User: The target is a peptidase inhibitor family I36 protein from Amycolatopsis.

Target sequence: MISVALTTAAVGTALTFAASPAFAVGSCASGNFCLFENNDFNRGNTNHWLDLRADDYDLRNNYWYDGNGNQTDDSIDNETSSVKNRIGCNVMLYQDVGGTGAKTKSISNTDDGFLANNAIGDNRLSAVDICTKD

Starting nanobody: EVQLVESGGGLVQPGGSLRLSCAASGFTFSRAYMSWVRQAPGKGLEWVADIDAGGNNKYYVDSVKGRFTISRDNAKKSLYLQMNSLRAEDTAVYYCARNPGGGPDISTILHRGQGTLVTVSS

Here is the predicted structure of the unmutated complex.
Amino acid sequence: MISVALTTAAVGTALTFAASPAFAVGSCASGNFCLFENNDFNRGNTNHWLDLRADDYDLRNNYWYDGNGNQTDDSIDNETSSVKNRIGCNVMLYQDVGGTGAKTKSISNTDDGFLANNAIGDNRLSAVDICTKD
Amino acid sequence: EVQLVESGGGLVQPGGSLRLSCAASGFTFSRAYMSWVRQAPGKGLEWVADIDAGGNNKYYVDSVKGRFTISRDNAKKSLYLQMNSLRAEDTAVYYCARNPGGGPDISTILHRGQGTLVTVSS
């Protein structure tokens, strides 16, 4: 019989607590268009992500979530460096609020780890058009 | 200790309505992305609805769109699901969940409650 002082869920030795995998860094669940503050989908960094499922032509009102799943006070506007598209359609990324300025199309079921190489540029995203006709 | 306590389930006829509530404690509710998920008899968990921390962005599985409404009251640390036009296939245990990933991938749930049973008798 094994008893532990800190946890009973894992059935282990004393002083053992389960180091359960956190929500995987850089993952993007099906049905979402996922934004990441850092290149390569926050690899090595569990902070600042946001998942979108609808058009948003003014990202200034959207805030990053941290590695514990809590909304921060840090607006996502002009801070996105990489994206994953799992929404099932193409998404248009716009530099300016209102859907103007430089733009980049994210193709369904693709990833872009480095928006700096796109027309929109790094840390420039201010609007998205989910399932864009263009 | 995180606690999520669902209530408001019961027996209802098809076409009827129920309002589910979830009382939250042990985490910063006003900062958390929240979901309702359900489990029909003999089936796996199914995502039903999501709401962001501010209550501004709401998403629904297609089968409940137009019938169910998710809402929250951050001052009361409470999550709600208004269910209208209920159907037999809505019969399930409904769980309040803290789910940072959102959407149909229920593997991202951090915490969920014990559930409240909704039975829609046809």

Advisor: Structures and outcomes here are computed, not measured, with each effect reflecting how a prediction model scores the interface.

User: Numbering each chain sequentially, what does R31Y+P100Y+D105L do in the binder's CDR1 and CDR3?

Advisor: The starting design, our first reference, has no reliable pose, so its contacts are unknown. The variant comes out behind in the prediction. It cannot be placed reliably either, leaving the result unexplained.

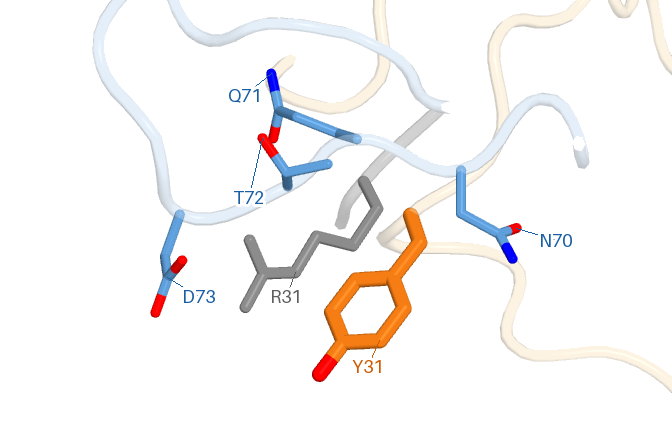
R31Y beside target N70, Q71 and D73, with the old side chain gray, the new one orange and target residues blue. Dashes in these pictures mark polar contacts in a single prediction; some don't hold up in repeat predictions, and the text doesn't count them.

User: What about A53V in CDR2?

Advisor: The partners of binder A53 are likewise unknown. Valine is inferior by the score, and its uncertain pose offers no reason.

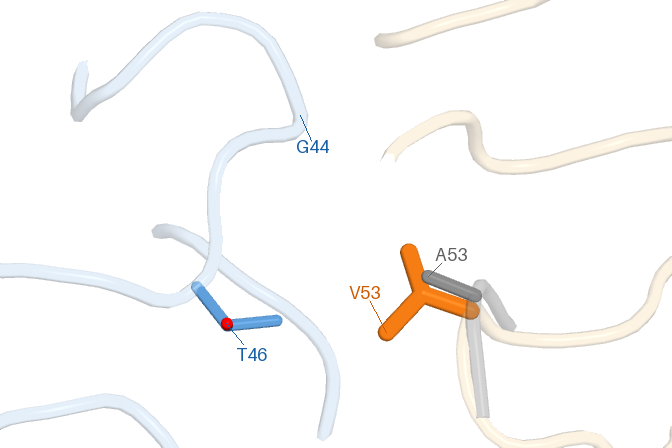
A53V near target G44 and T46, with the old binder laid onto the new pose.

User: And Y33K in CDR1?

Advisor: Y33 has no dependable contacts. The substitution is predicted to be helpful and becomes the reference. A pose now emerges, but K33 lies near the similarly charged target R53, which does not explain the gain.

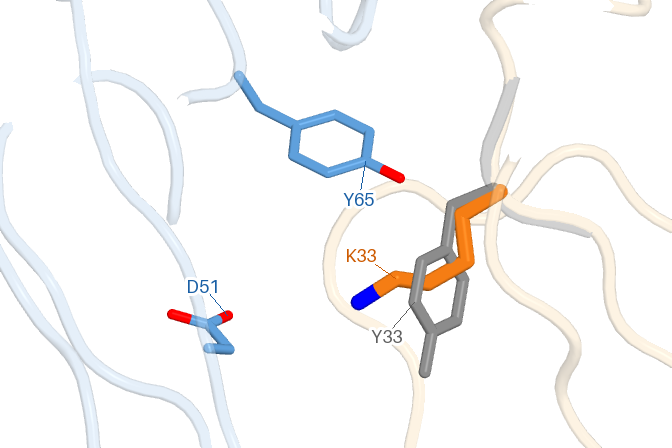
Y33K near target D51 and Y65, with the old binder laid onto the new pose.

User: What if R31D reverses a charge?

Advisor: R31 rests against target N70, hydrogen-bonds to the Q71 backbone and forms a salt bridge with D73. Aspartate is predicted to diminish binding greatly. The pose becomes uncertain, plausibly because target D73 repels the new acid.

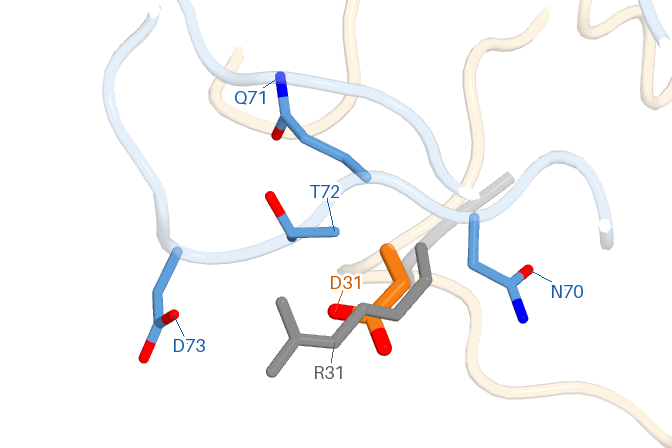
R31D beside target N70, Q71 and D73.

User: How does R31H+G102D+G103A fare?

Advisor: R31 holds target N70, Q71 and D73. Both CDR3 glycines graze target R53, and one also N32. The variant is far inferior by the score and has no settled pose. Losing the salt bridge may matter, but so may crowding the loop.

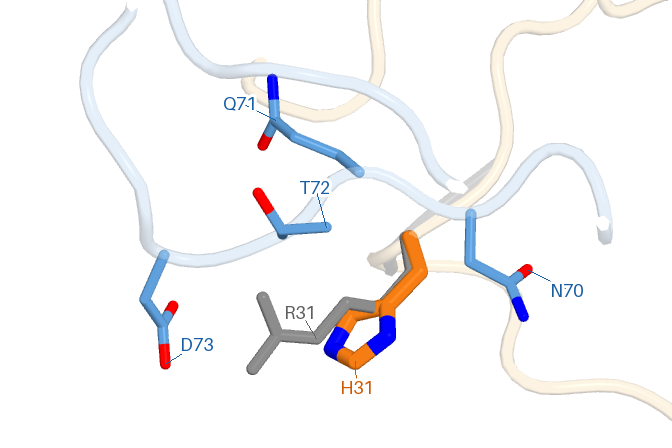
R31H beside target N70, Q71 and D73, with the variant laid onto the earlier pose.

User: What happens with R31K+G101R+D105G?

Advisor: R31 has those same partners, G101 skims target N32, W49, D51 and R53, and D105 leans on target A29. The combination is predicted to boost binding and becomes the reference. R101 now pairs with target D51, lies against W49 and A22, and hydrogen-bonds to S27 and the A22 backbone. K31 lacks the salt bridge and G105 has no lasting contact, so R101 may supply the gain, though this round does not isolate it.

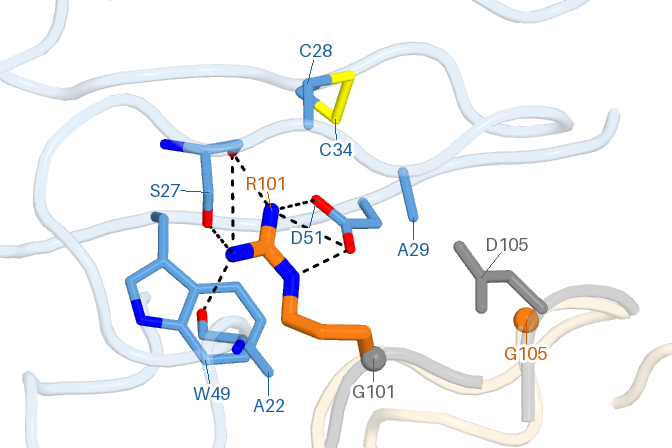
G101R+D105G among target A22, S27, A29, W49 and D51.

User: And K31R alone?

Advisor: K31 touches target N70 and shares a backbone hydrogen bond with Q71. Arginine comes out ahead in the prediction and is kept. It restores the salt bridge to target D73 and the additional bond to Q71, probably through its longer reach and branched hydrogen-bonding tip.

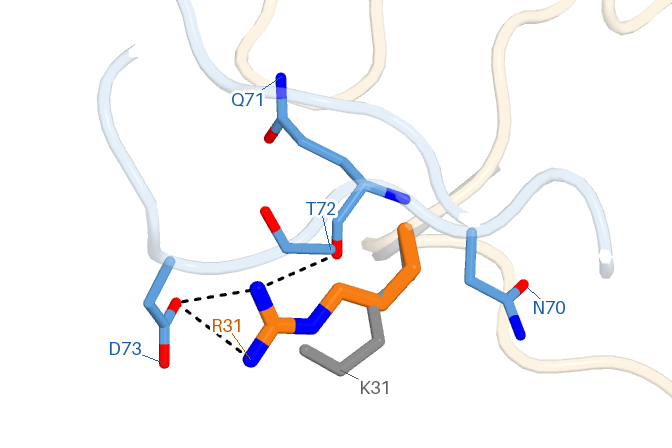
K31R beside target N70, Q71 and D73.

User: What does P100Y+G105D do in CDR3?

Advisor: P100 sits against target A22, F23 and W49, while G105 brushes target S30. The pair is superior by the score and is carried forward. Y100 spans target F23, W49 and the G67 to G69 loop, hydrogen-bonding to W49 and the G67 backbone. D105 regains target A29 and binder R112 meets target F17, although R101 loses some hydrogen bonds. Tyrosine seems suited to this partly aromatic, partly polar patch, but either substitution could contribute.

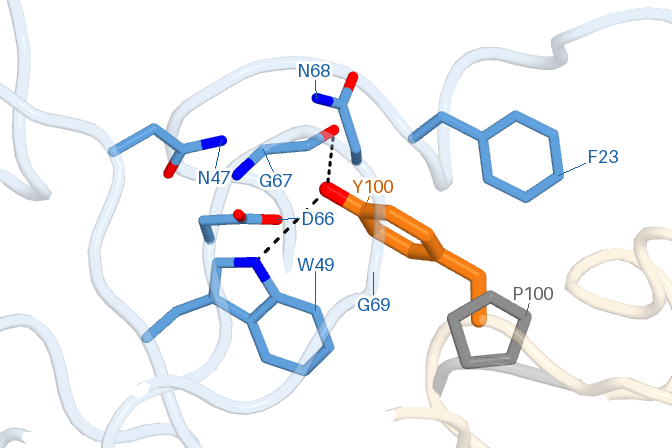
P100Y among target F23, W49, G67, N68 and G69.

User: How about R98Y+D105S in the same loop?

Advisor: R98 hydrogen-bonds to target N70 and the N68 backbone, and D105 touches target A29. This change is predicted to be harmful. Y98 only grazes that loop, S105 has no stable partner, and binder E1 and V2 lose contacts with target T13 and A14. The missing hydrogen bonds are a plausible cause.

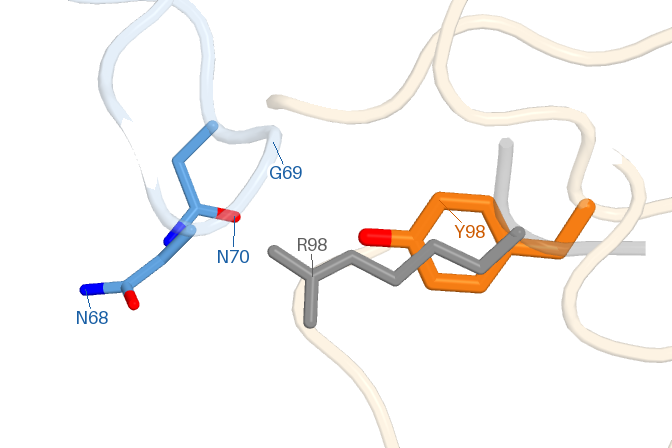
R98Y beside target N68, G69 and N70.

User: What does Y100R give?

Advisor: Y100 covers target F23, W49 and G67 to G69. Arginine is inferior by the score. It keeps both aromatic neighbours and the bond to target G67, but loses the loop packing and the W49 hydrogen bond, suggesting that a flexible chain fills the site less well.

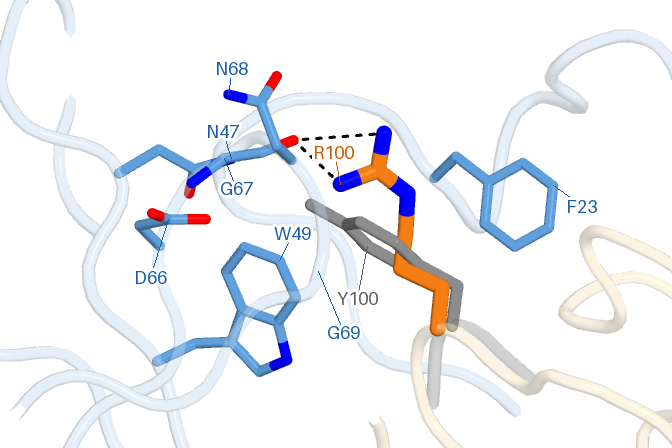
Y100R among target F23, W49 and G67 to G69.

User: And R31K+G102P?

Advisor: R31 engages target N70, Q71 and D73, and the G102 backbone bonds to target N32. The variant comes out far behind in the prediction. K31 drops the salt bridge, P102 bonds to target R53 instead, and contacts shift elsewhere. Lysine already trails arginine here, and proline may add strain to CDR3.

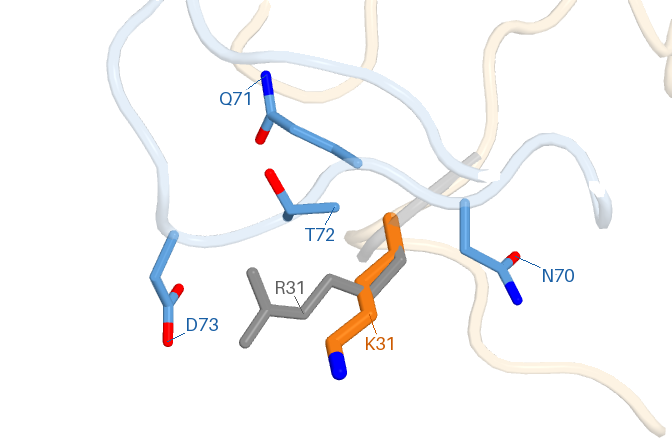
R31K beside target N70, Q71 and D73.

User: What about Y100S?

Advisor: Y100 reaches from target F23 and W49 to the G67 loop. Serine is predicted to diminish binding. It touches only target F23, its hydroxyl probably sitting on too short a side chain to replace tyrosine's.

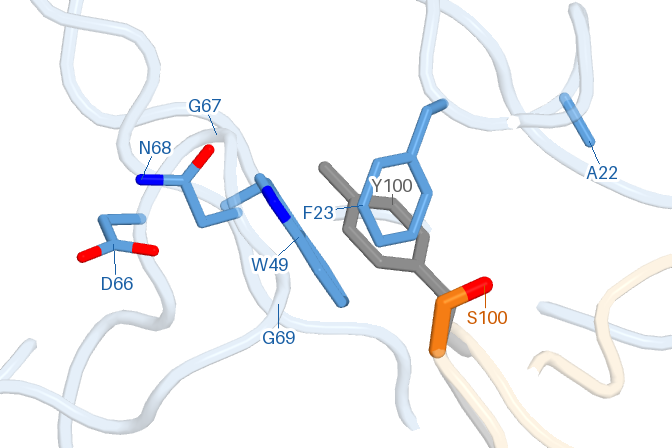
Y100S among target F23, W49 and G67 to G69.

User: How does R31K+K33F+N57Y compare?

Advisor: R31 has its usual partners, K33 now rests on target Y65, and N57 in CDR2 hydrogen-bonds to target N62. The set is predicted to be very harmful. Local contacts do not explain this: K31 keeps the salt bridge this time, F33 still meets target Y65, and Y57 bonds to target D56 and N62. Losses elsewhere may matter, including the bonds from binder N56 to target N61 and from Y100 to target W49.

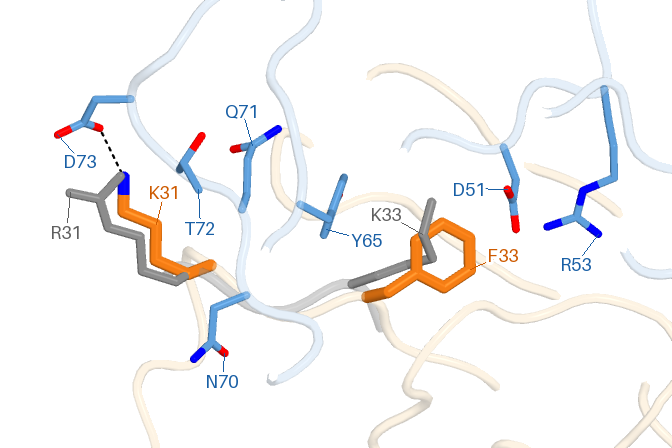
R31K+K33F near target R53, Y65, Q71 and D73.

User: What follows from R101K+T108Y+L110K in CDR3?

Advisor: R101 engages target S27, W49 and D51, T108 touches target A22, and L110 meets target F23 and the F17 backbone. The variant comes out behind in the prediction. K101 keeps the salt bridge but not the bonds to target S27, Y108 adds target A29, and K110 leaves target F23. Lost hydrogen bonding and hydrophobic packing could both contribute.

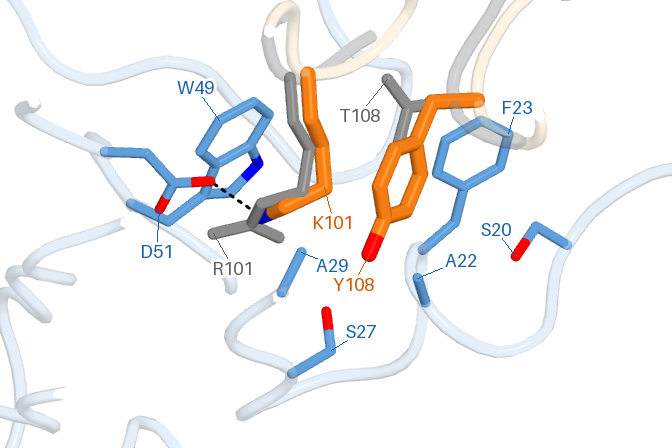
R101K+T108Y among target A22, F23, S27, A29, W49 and D51.

User: And P104F, also in CDR3?

Advisor: P104 lightly brushes target S30, G31 and R53. The substitution is predicted to be harmless, scoring about the same, and the reference stays. F104 settles against target S30 and G31, which probably offer a large ring little to bury itself in.

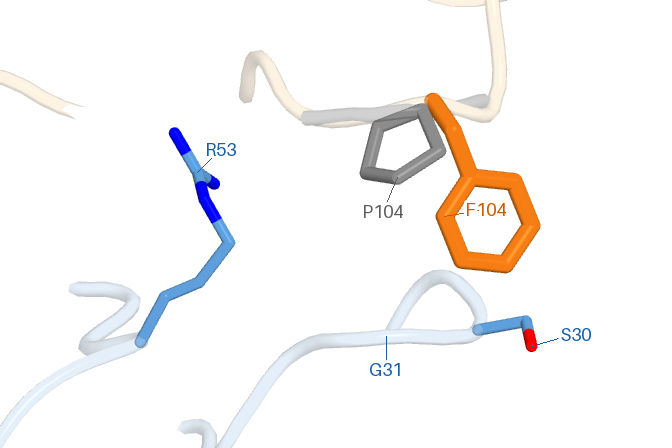
P104F beside target S30, G31 and R53.

User: What does Y59V do in CDR2?

Advisor: Y59 lies against target R53 and A54. Valine is predicted to diminish binding. It reaches only target R53, and binder Y100 and L110 both lose target F23, so the larger ring may help set the binder's angle.

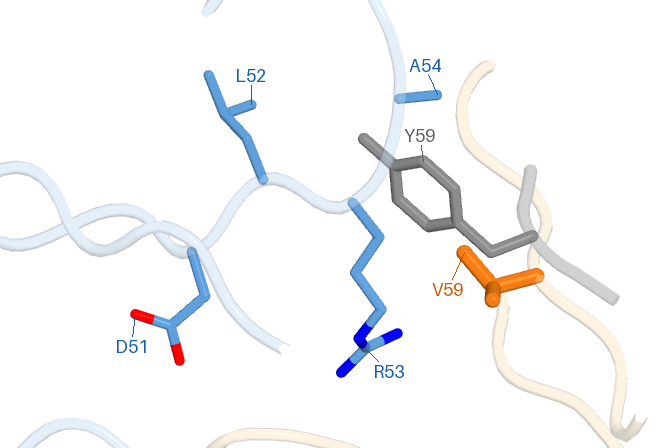
Y59V beside target R53 and A54.

User: Which design is best overall?

Advisor: The round eight reference is far superior to the start by the score, with a moderately confident predicted interface. It carries Y33K+P100Y+G101R, with R31 and D105 restored.

Final sequence: EVQLVESGGGLVQPGGSLRLSCAASGFTFSRAKMSWVRQAPGKGLEWVADIDAGGNNKYYVDSVKGRFTISRDNAKKSLYLQMNSLRAEDTAVYYCARNYRGGPDISTILHRGQGTLVTVSS

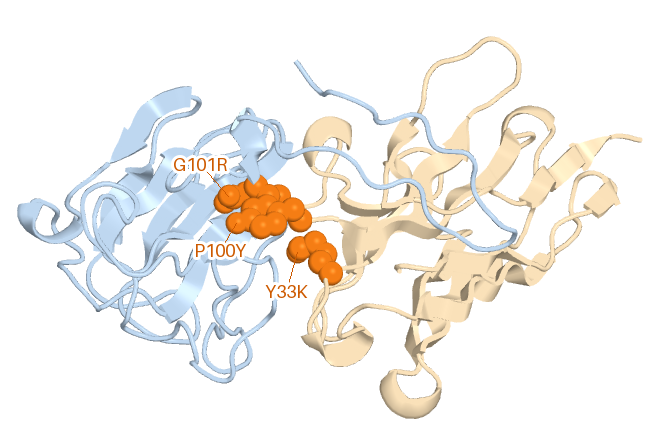
The final complex, with the target pale blue, the binder pale orange and side chains that differ from the start as orange spheres.

User: What does this target want from a binder?

Advisor: The predictions favor arginine at binder position 31, reaching target Q71 and D73, and tyrosine at 100, whose ring and hydroxyl fit between target F23, W49 and the G67 loop. Single substitutions support both. They also favor tyrosine over valine at 59, against target R53 and A54, and lysine over tyrosine at 33, for unclear reasons.

With less certainty, since the evidence comes from combinations, the predictions favor R101 for target S27, W49 and D51, R98 for target N68 and N70, hydrophobic L110 against target F23, and flexible glycine at 102. Extra bulk at 104 brings no predicted gain. They argue against an acid or even lysine at 31, arginine or serine at 100, and trading long, well-anchored side chains for ones that no longer reach their partners.